Editing a helical minibinder against a DUF4326 domain-containing protein

The target, a DUF4326 domain-containing protein, had this sequence: MAVLNKHHHGGQIPQGAVNIMRGTLFGNPFVIGRDGDRTEVVEKYRQYLWKRIREDYTFMNAVYKLHGRDLCCCCAPAACHGHVLERAAAWLELRSRPAEENQSDAPAGR

The starting minibinder had this sequence: QSAEERGRRMFESFRRRVEEEAKKAGLSEEERKIVVERAMDEAAPYFIREGRRVEAEEAARNQ

The predicted pose of the binder on its target:
């Protein structure tokens, strides 16, 4: 699972990757400048994402299903919400495994 | 009523129930937020596993 930048793939979403840019289900509604600098906007997205996961069953399951999928944005490797999604999906997948299959290198934080 | 709708209702009912019990226990608004967040984080595996189970049963019925 990786966060891809479409500008590194000929301006296209690579086959099999999930589009996470604005206008999609996983888009970041916060705007750099308007809602803070890049770091602040990504942190607002983190809080928004987890609030939504906790409040919306369908969305929680959709984030879980991102695990193992490449995510495509237009910002990587610069800080972007794709890394927030990647960690959330990994967290949900790890927690949903049978306990004896959990790995010692579980993602730090959410 | 679809299995997806049932899952949504069970998830929402669980969250409301936790909120109500925290309120009955006299927790502040900030304390209730923390308790609900913890409860939903701990319950997430159950709701994900149930969603996967239901999807598998529906797929088997539709083959």
């Amino acid at each position: 699972m990786a966060v891809l930048n479409k500008h590194h793939h000929g301006g296209q979403i690579p086959q099999g990757a999930v589009n996470i840019m604005r206008g999609t289900l996983f888009g970041n509604p916060f705007v750099i400048g308007r809602d803070g600098d890049r770091t602040e906007v990504v942190e607002k997205y983190r809080q928004y994402l987890w609030k939504r996961i906790r409040e919306d069953y369908t969305f929680m399951n959709a984030v879980y299903k991102l695990h193992g999928r490449d995510l495509c944005c237009c910002c990587a490797p610069a800080a972007c919400h794709g890394h927030v999604l990647e960690r959330a999906a990994a967290w949900l997948e790890l927690r949903s495994r049978p306990a004896e299959e959990n790995q010692s290198d579980a993602p730090a934080g959410r | 009523q679809s299995a997806e709708e049932r899952g949504r209702r069970m998830f929402e009912s669980f969250r409301r129930r936790v909120e109500e019990e925290a309120k009955k226990a006299g927790l502040s608004e900030e304390e209730r937020k923390i308790v609900v967040e913890r409860a939903m984080d701990e319950a997430a595996p159950y709701f994900i596993r149930e969603g996967r189970r239901v999807e598998a049963e529906e797929a088997a019925r539709n083959q």

The site was mostly helical, formed by one target stretch from Trp50 to Lys65 and another from Trp91 to Pro98. The binder's first helix lay against target residues Arg54 to Met60, while its second ran from Arg54 across to Tyr64, Lys65 and the Leu92 to Ser96 region. All structures and outcomes here were computed, and none came from measurement. Each design was made from, and compared with, the best one so far, called the working design.

Design 1. E55G removed a glutamate in the binder's second helix that formed a salt bridge with target Lys65. The design was predicted to bind far worse. Gly55 made no lasting contact with the target. Losing the charge pair may have mattered, as may the tendency of glycine to loosen a helix.

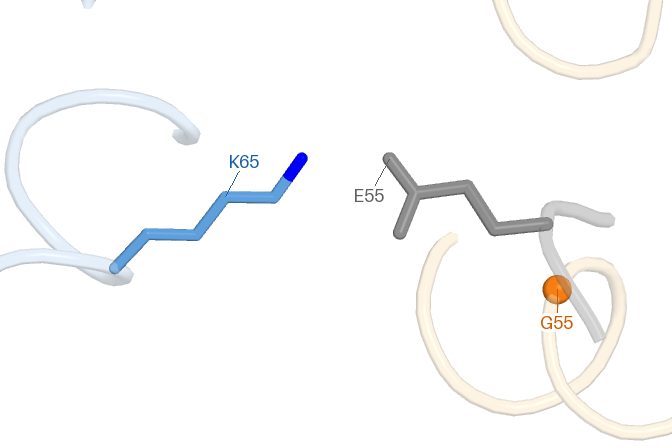
E55G beside target Lys65, with the old side chain in gray, the new residue in orange and the target in blue. In every panel, a dashed line is a polar contact in that particular model; a bond that most other predictions lack is treated as absent in the text.

Design 2. F11M replaced a first-helix ring that rested against target Arg54, Glu55, Asp56, Tyr57 and Met60. This was predicted to weaken binding greatly, and the binder could not be placed reliably on the target. Methionine is hydrophobic too, but its flexible chain probably could not stand in for a broad, flat ring.

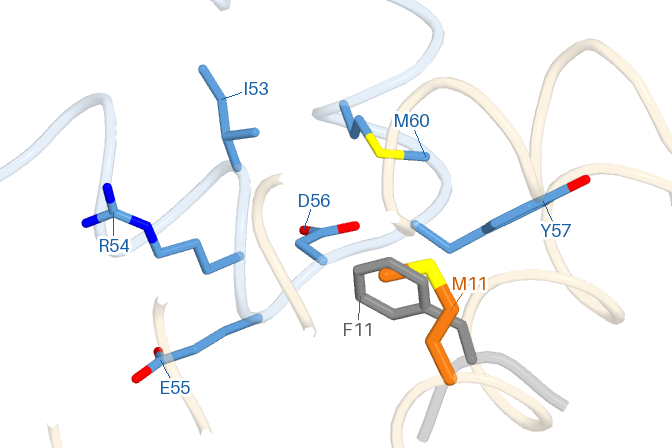
F11M laid onto the earlier pose, with target Ile53 to Tyr57 and Met60.

Design 3. F47R put a positive charge on the second helix, where binder Phe47 had leaned on target Tyr57. Predicted binding was much worse, with no dependable docking arrangement. A charged group may have been poorly suited to the largely nonpolar surroundings of Tyr57 and Met60.

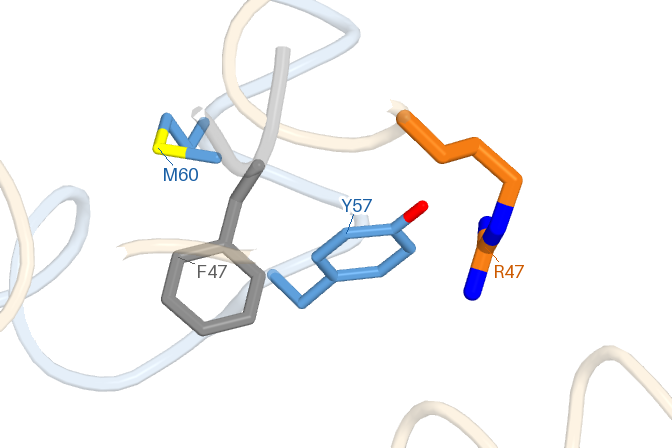
F47R laid onto the earlier pose, near target Tyr57 and Met60.

Design 4. R15L, A44G and F47W came together. Binder Arg15 had grazed target Arg54 and Glu55, Ala44 had lightly touched Met60 and Leu92, and Phe47 had contacted Tyr57. The combination was predicted to bind far worse, and its placement was uncertain. Tryptophan may have been too bulky or glycine too flexible, but no single edit could be blamed.

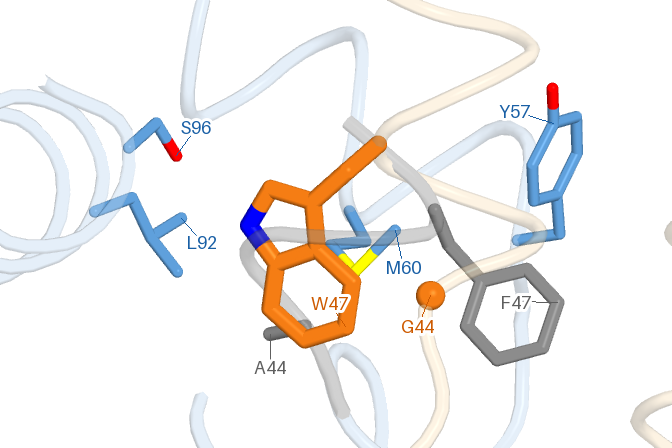
F47W and A44G laid onto the earlier pose, with target Tyr57, Met60, Leu92 and Ser96.

Design 5. F47K, R52S and E55K changed binder residues that had, respectively, touched target Tyr57, hydrogen-bonded to Tyr64 and paired with Lys65. Together they were predicted to weaken binding sharply. No trustworthy complex emerged. Plausible causes included another charge at position 47, a serine too short to reach Tyr64, and repulsion between the new Lys55 and target Lys65.

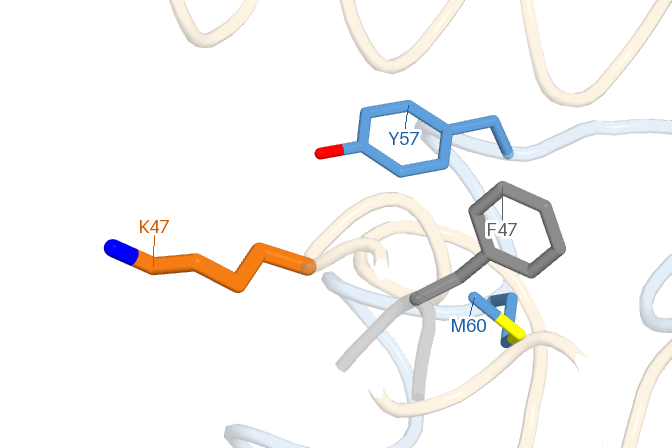
F47K laid onto the earlier pose, near target Tyr57 and Met60.

Design 6. F11Y added a hydroxyl to the binder ring that lay against target Arg54 to Tyr57 and Met60. It was predicted to bind better and became the working design. Tyr11 kept most of the ring's packing and formed a hydrogen bond to the backbone of target Ile53, the likely source of the gain. Binder Ala44 also settled against Met60, and Pro45 against Trp91 and Ser96. Binder Phe47 eased away from Tyr57, and the salt bridge to target Lys65 disappeared, suggesting that the bridge alone did not explain design 1.

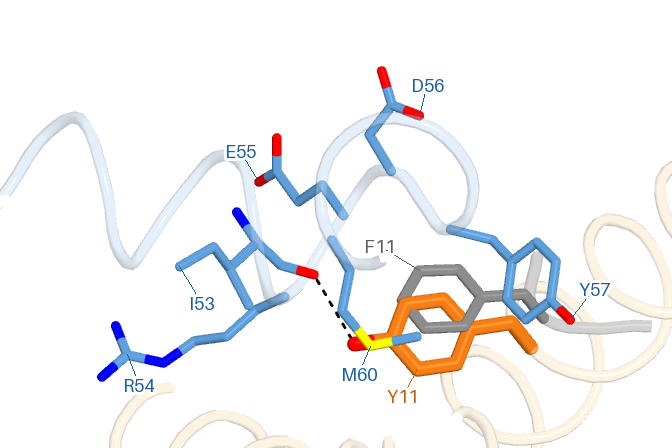
F11Y with target Ile53 to Tyr57 and Met60.

Design 7. G7M, S13A and E20D all fell in the first helix. Binder Gly7 had only brushed target Tyr57, and Ser13 and Glu20 had no stable target contacts. Predicted binding was about the same, so the edits were not kept. Met7 reached Tyr57, while Ala13 and Asp20 stayed out of the interface. Binder Glu4 gained packing against Thr58 and the Lys65 bridge returned, but the recent contacts of Ala44 and Pro45 were lost, perhaps cancelling any benefit.

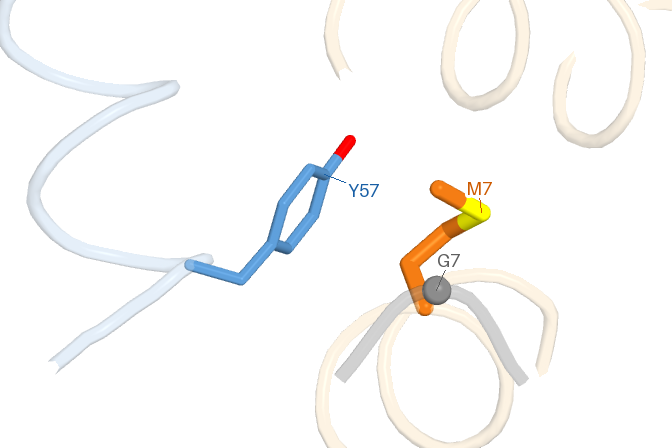
G7M beside target Tyr57.

Design 8. R8N, R49Q and R52Y replaced three binder arginines. Arg8 had lain along target Tyr57, Arg49 had hydrogen-bonded to the backbone of Ser96 and Arg97, and Arg52 had rested on Tyr64, close to the like charge of Lys65. The design was predicted to bind much worse and could not be docked with confidence. Any relief of repulsion was apparently outweighed, possibly by losing arginine's reach and hydrogen bonding.

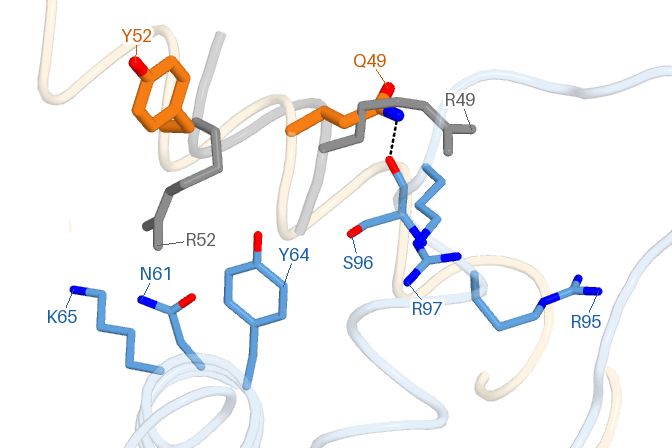
R49Q and R52Y with target Asn61, Tyr64, Lys65 and Arg95 to Arg97.

Design 9. G7F placed a ring where binder Gly7 had skimmed target Tyr57. It left predicted binding essentially unchanged and was not adopted. Phe7 packed against Tyr57, as did binder Phe47, while Glu4 lost its contact with that residue. Small gains also appeared at binder Tyr11 and Arg49. Position 7 seemed to have room for a large side chain without much reward for filling it.

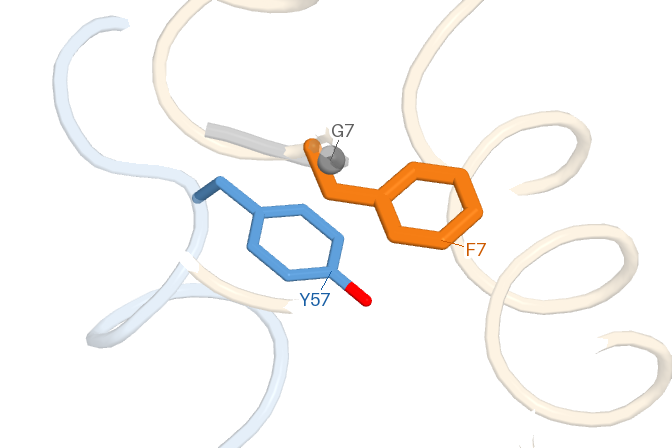
G7F beside target Tyr57.

Design 10. F47D introduced a short acid at binder Phe47, which now made only glancing contact with target Tyr57 and Met60. The edit was predicted to weaken binding severely, and no reliable pose was found. Such light contacts did not explain so large a loss. Since arginine had also fared badly, the ring may have supported the binder's own fold or covered a spot unsuited to either charge.

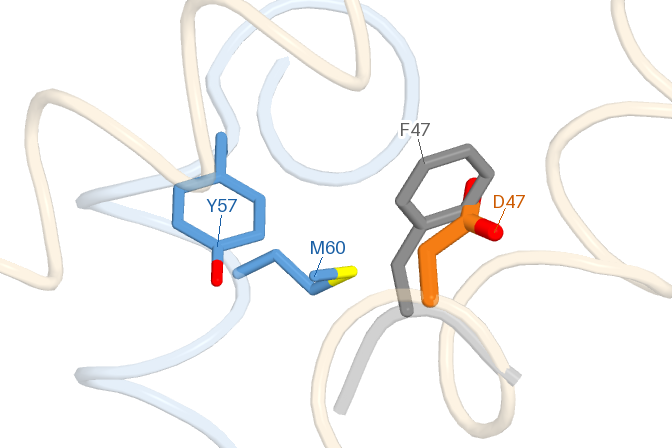
F47D laid onto the earlier pose, near target Tyr57 and Met60.

Design 11. M40Q made a polar residue of binder Met40, which lay against target Arg54. The design was predicted to bind about as well as before and was set aside. Gln40 still packed against Arg54, although binder Tyr11 lost touch with Asp56. A side chain of similar length appeared to be enough here.

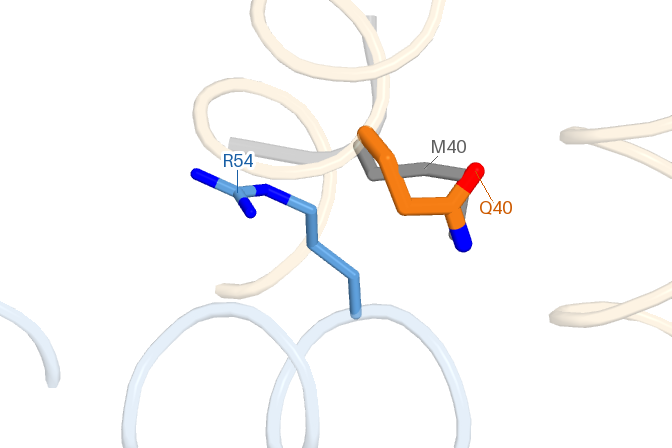
M40Q beside target Arg54.

Design 12. P45T, I48L and R49S altered the middle of the second helix. Binder Pro45 had contacted target Trp91, Arg95 and Ser96, Ile48 had nestled among Met60, Tyr64, Leu92 and Ser96, and Arg49 had bonded to the backbone of Ser96 and Arg97. Predicted binding became far worse, with no clear placement of the binder. Serine probably could not reach that backbone, and leucine's different branching may have fitted poorly, but the effects were not separated.

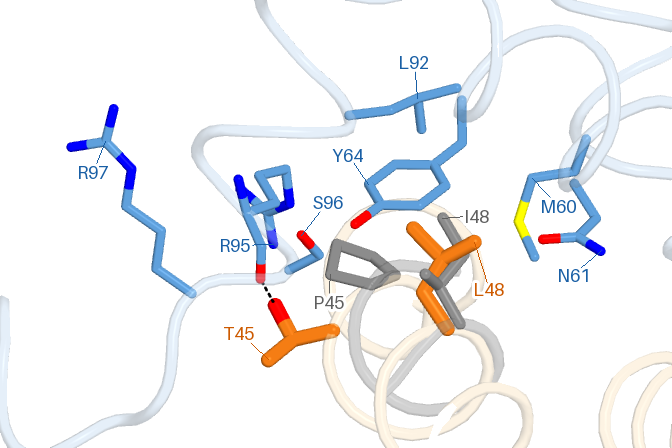
I48L and P45T with target residues including Met60, Tyr64, Leu92, Arg95 and Ser96.

Design 13. E4T, G7Y and R8Y reshaped the binder face around target Tyr57. Glu4 and Arg8 had packed against that ring and Gly7 had grazed it, while Glu4 also hydrogen-bonded to Thr58. This design was predicted to bind far worse, and its pose was unreliable. Phenylalanine had been tolerated at position 7, so suspicion fell more on the loss of Glu4 or Arg8, or on crowding between the new tyrosines.

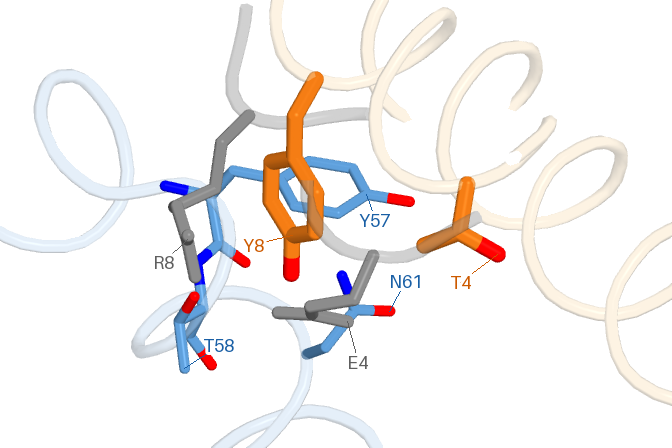
E4T and R8Y laid onto the earlier pose, with target Tyr57, Thr58 and Asn61.

Design 14. Y11K, E37D and E42F edited both helices. Binder Tyr11 had bonded to the target Ile53 backbone and packed against Arg54, Asp56, Tyr57 and Met60. Glu37 had touched Arg54, and Glu42 had no consistent partner on the target. The set was predicted to weaken binding greatly, leaving no convincing complex. Given the result with methionine, loss of the ring at position 11 was a likely contributor, though it was not isolated here.

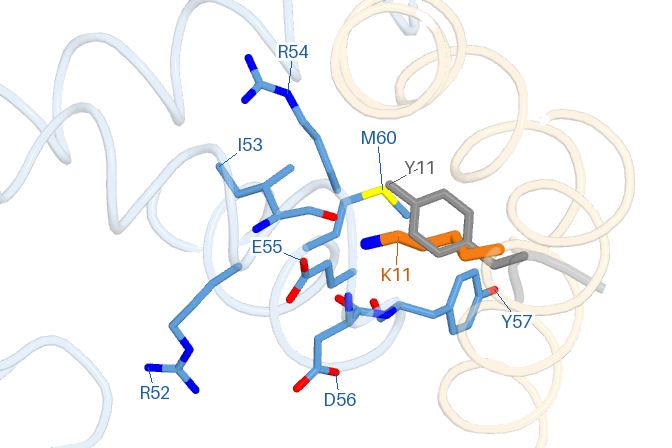
Y11K laid onto the earlier pose, with target Arg52 to Tyr57 and Met60.

Design 15. Y11H, R16K and R52K were combined. Binder Tyr11 had held its backbone bond and broad packing, Arg16 had been clear of the target, and Arg52 had rested on Tyr64. The result was predicted to bind much worse. His11 touched only target Glu55 and Tyr57 and lacked the bond to Ile53, whereas Lys52 still met Tyr64 and Lys16 stayed clear. Binder Ala44 and Pro45 lost packing, although Phe47 regained Tyr57 and the Lys65 bridge returned. The smaller, more polar ring was the likeliest cause.

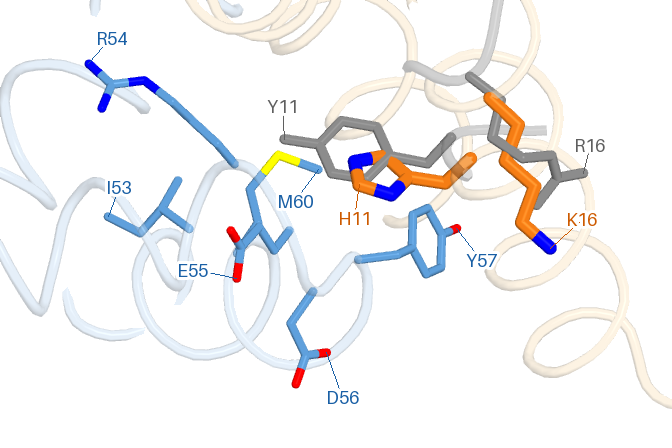
Y11H and R16K, with target Ile53 to Tyr57 and Met60.

Design 16. D41Q neutralized a second-helix aspartate that formed salt bridges with target Arg54 and Arg110. It was predicted to bind worse. Gln41 packed against target Trp50 and Trp91 instead, and binder Arg49 gained a hydrogen bond to the Arg95 backbone. These additions apparently did not make up for the lost charge pairing.

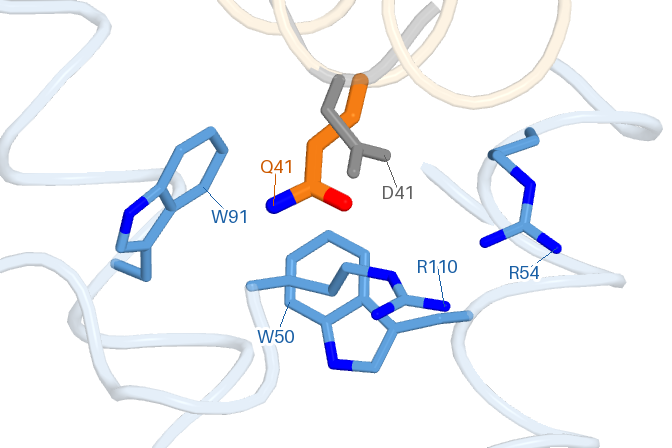
D41Q with target Trp50, Arg54, Trp91 and Arg110.

Design 17. G7M, P45G and V54L were made together. Binder Gly7 had brushed target Tyr57, Pro45 had packed against Trp91, Arg95 and Ser96, and Val54 had made no regular target contact. The edits were predicted to strengthen binding, and this became the working design. Met7 lay against Tyr57, Gly45 only grazed Arg95 and Ser96, and Leu54 remained outside the interface. Binder Asp41 gained packing with Trp91, Tyr11 with Glu55 and Glu4 with Thr58, while Glu4 left Tyr57 and Ala44 left Met60. Removing proline may have let the helix settle, and leucine favors helices more than valine does. No edit could be credited alone, and G7M had brought no net gain in design 7.

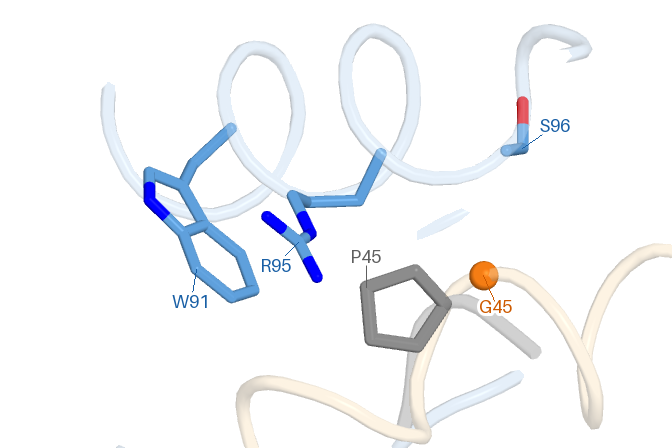
P45G with target Trp91, Arg95 and Ser96.

Design 18. E4D, I48W and R52M changed binder Glu4, which touched and hydrogen-bonded to target Thr58, Ile48, which sat among Met60, Tyr64, Leu92 and Ser96, and Arg52, which lay on Tyr64. Predicted binding was far worse. Asp4 kept the hydrogen bond, but Met52 lost hold of the target. Trp48 bonded to Asn61 and touched Tyr64 and Ser96, giving up Met60 and Leu92. Salt bridges from binder Glu37 to Arg54 and from binder Glu55 to Lys65 also vanished. The large ring may have failed to fit the hollow and displaced the helix.

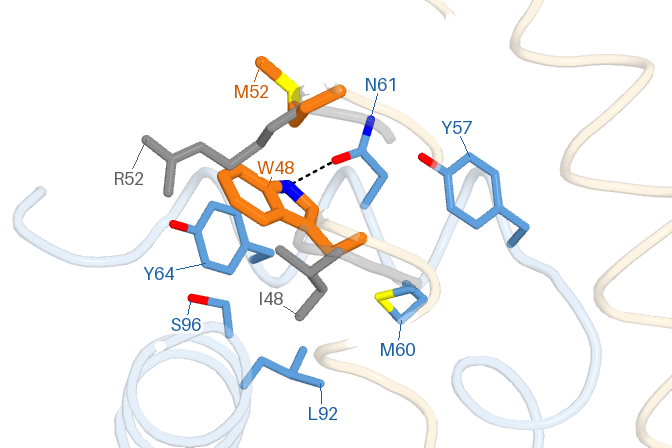
I48W and R52M with target Tyr57, Met60, Asn61, Tyr64, Leu92 and Ser96.

Design 19. E4D, on its own, shortened the binder acid that touched and hydrogen-bonded to target Thr58. It made no clear difference to predicted binding and was not carried forward. Asp4 preserved both interactions, which pointed to I48W, R52M or both as the trouble in design 18.

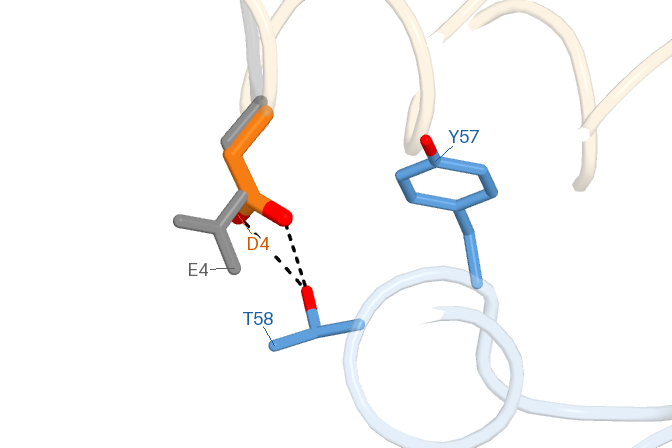
E4D with target Tyr57 and Thr58.

The best design overall was design 17, which carried G7M, F11Y, P45G and V54L. It was predicted to bind far better than the starting minibinder, with a confidently modelled interface.

Its sequence was: QSAEERMRRMYESFRRRVEEEAKKAGLSEEERKIVVERAMDEAAGYFIREGRRLEAEEAARNQ

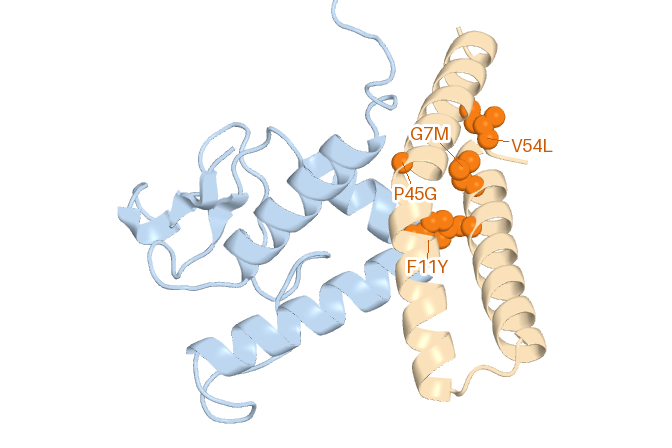
The final complex, with the target in pale blue, the binder in pale orange and the side chains that differ from the start as orange spheres.

For this target, the predictions favor an aromatic ring at binder position 11, preferably tyrosine, which covered target Arg54 to Met60 and bonded to the Ile53 backbone. They favor an acid at position 41 to pair with target Arg54, and keeping Phe47 despite its light contact. They also support keeping Glu55 near target Lys65, although that salt bridge came and went.

Other positions carried the interface but were edited only in groups, so the evidence for them was weaker. Here the predictions favor a compact, branched Ile48 among target Met60, Tyr64 and Leu92, and Glu37 beside Arg54. They favor long arginines at positions 8, 49 and 52, reaching target Tyr57, the Arg95 to Arg97 backbone and Tyr64, respectively. Met7, Gly45 and Leu54 were favored as a set. There was latitude for either acid at position 4, a large nonpolar side chain at 7, and methionine or glutamine at 40.

The predictions argue against a flexible chain or smaller ring at binder position 11, either charge at 47, a neutral replacement for Asp41 and glycine at 55, and more tentatively against a bulky ring at 48.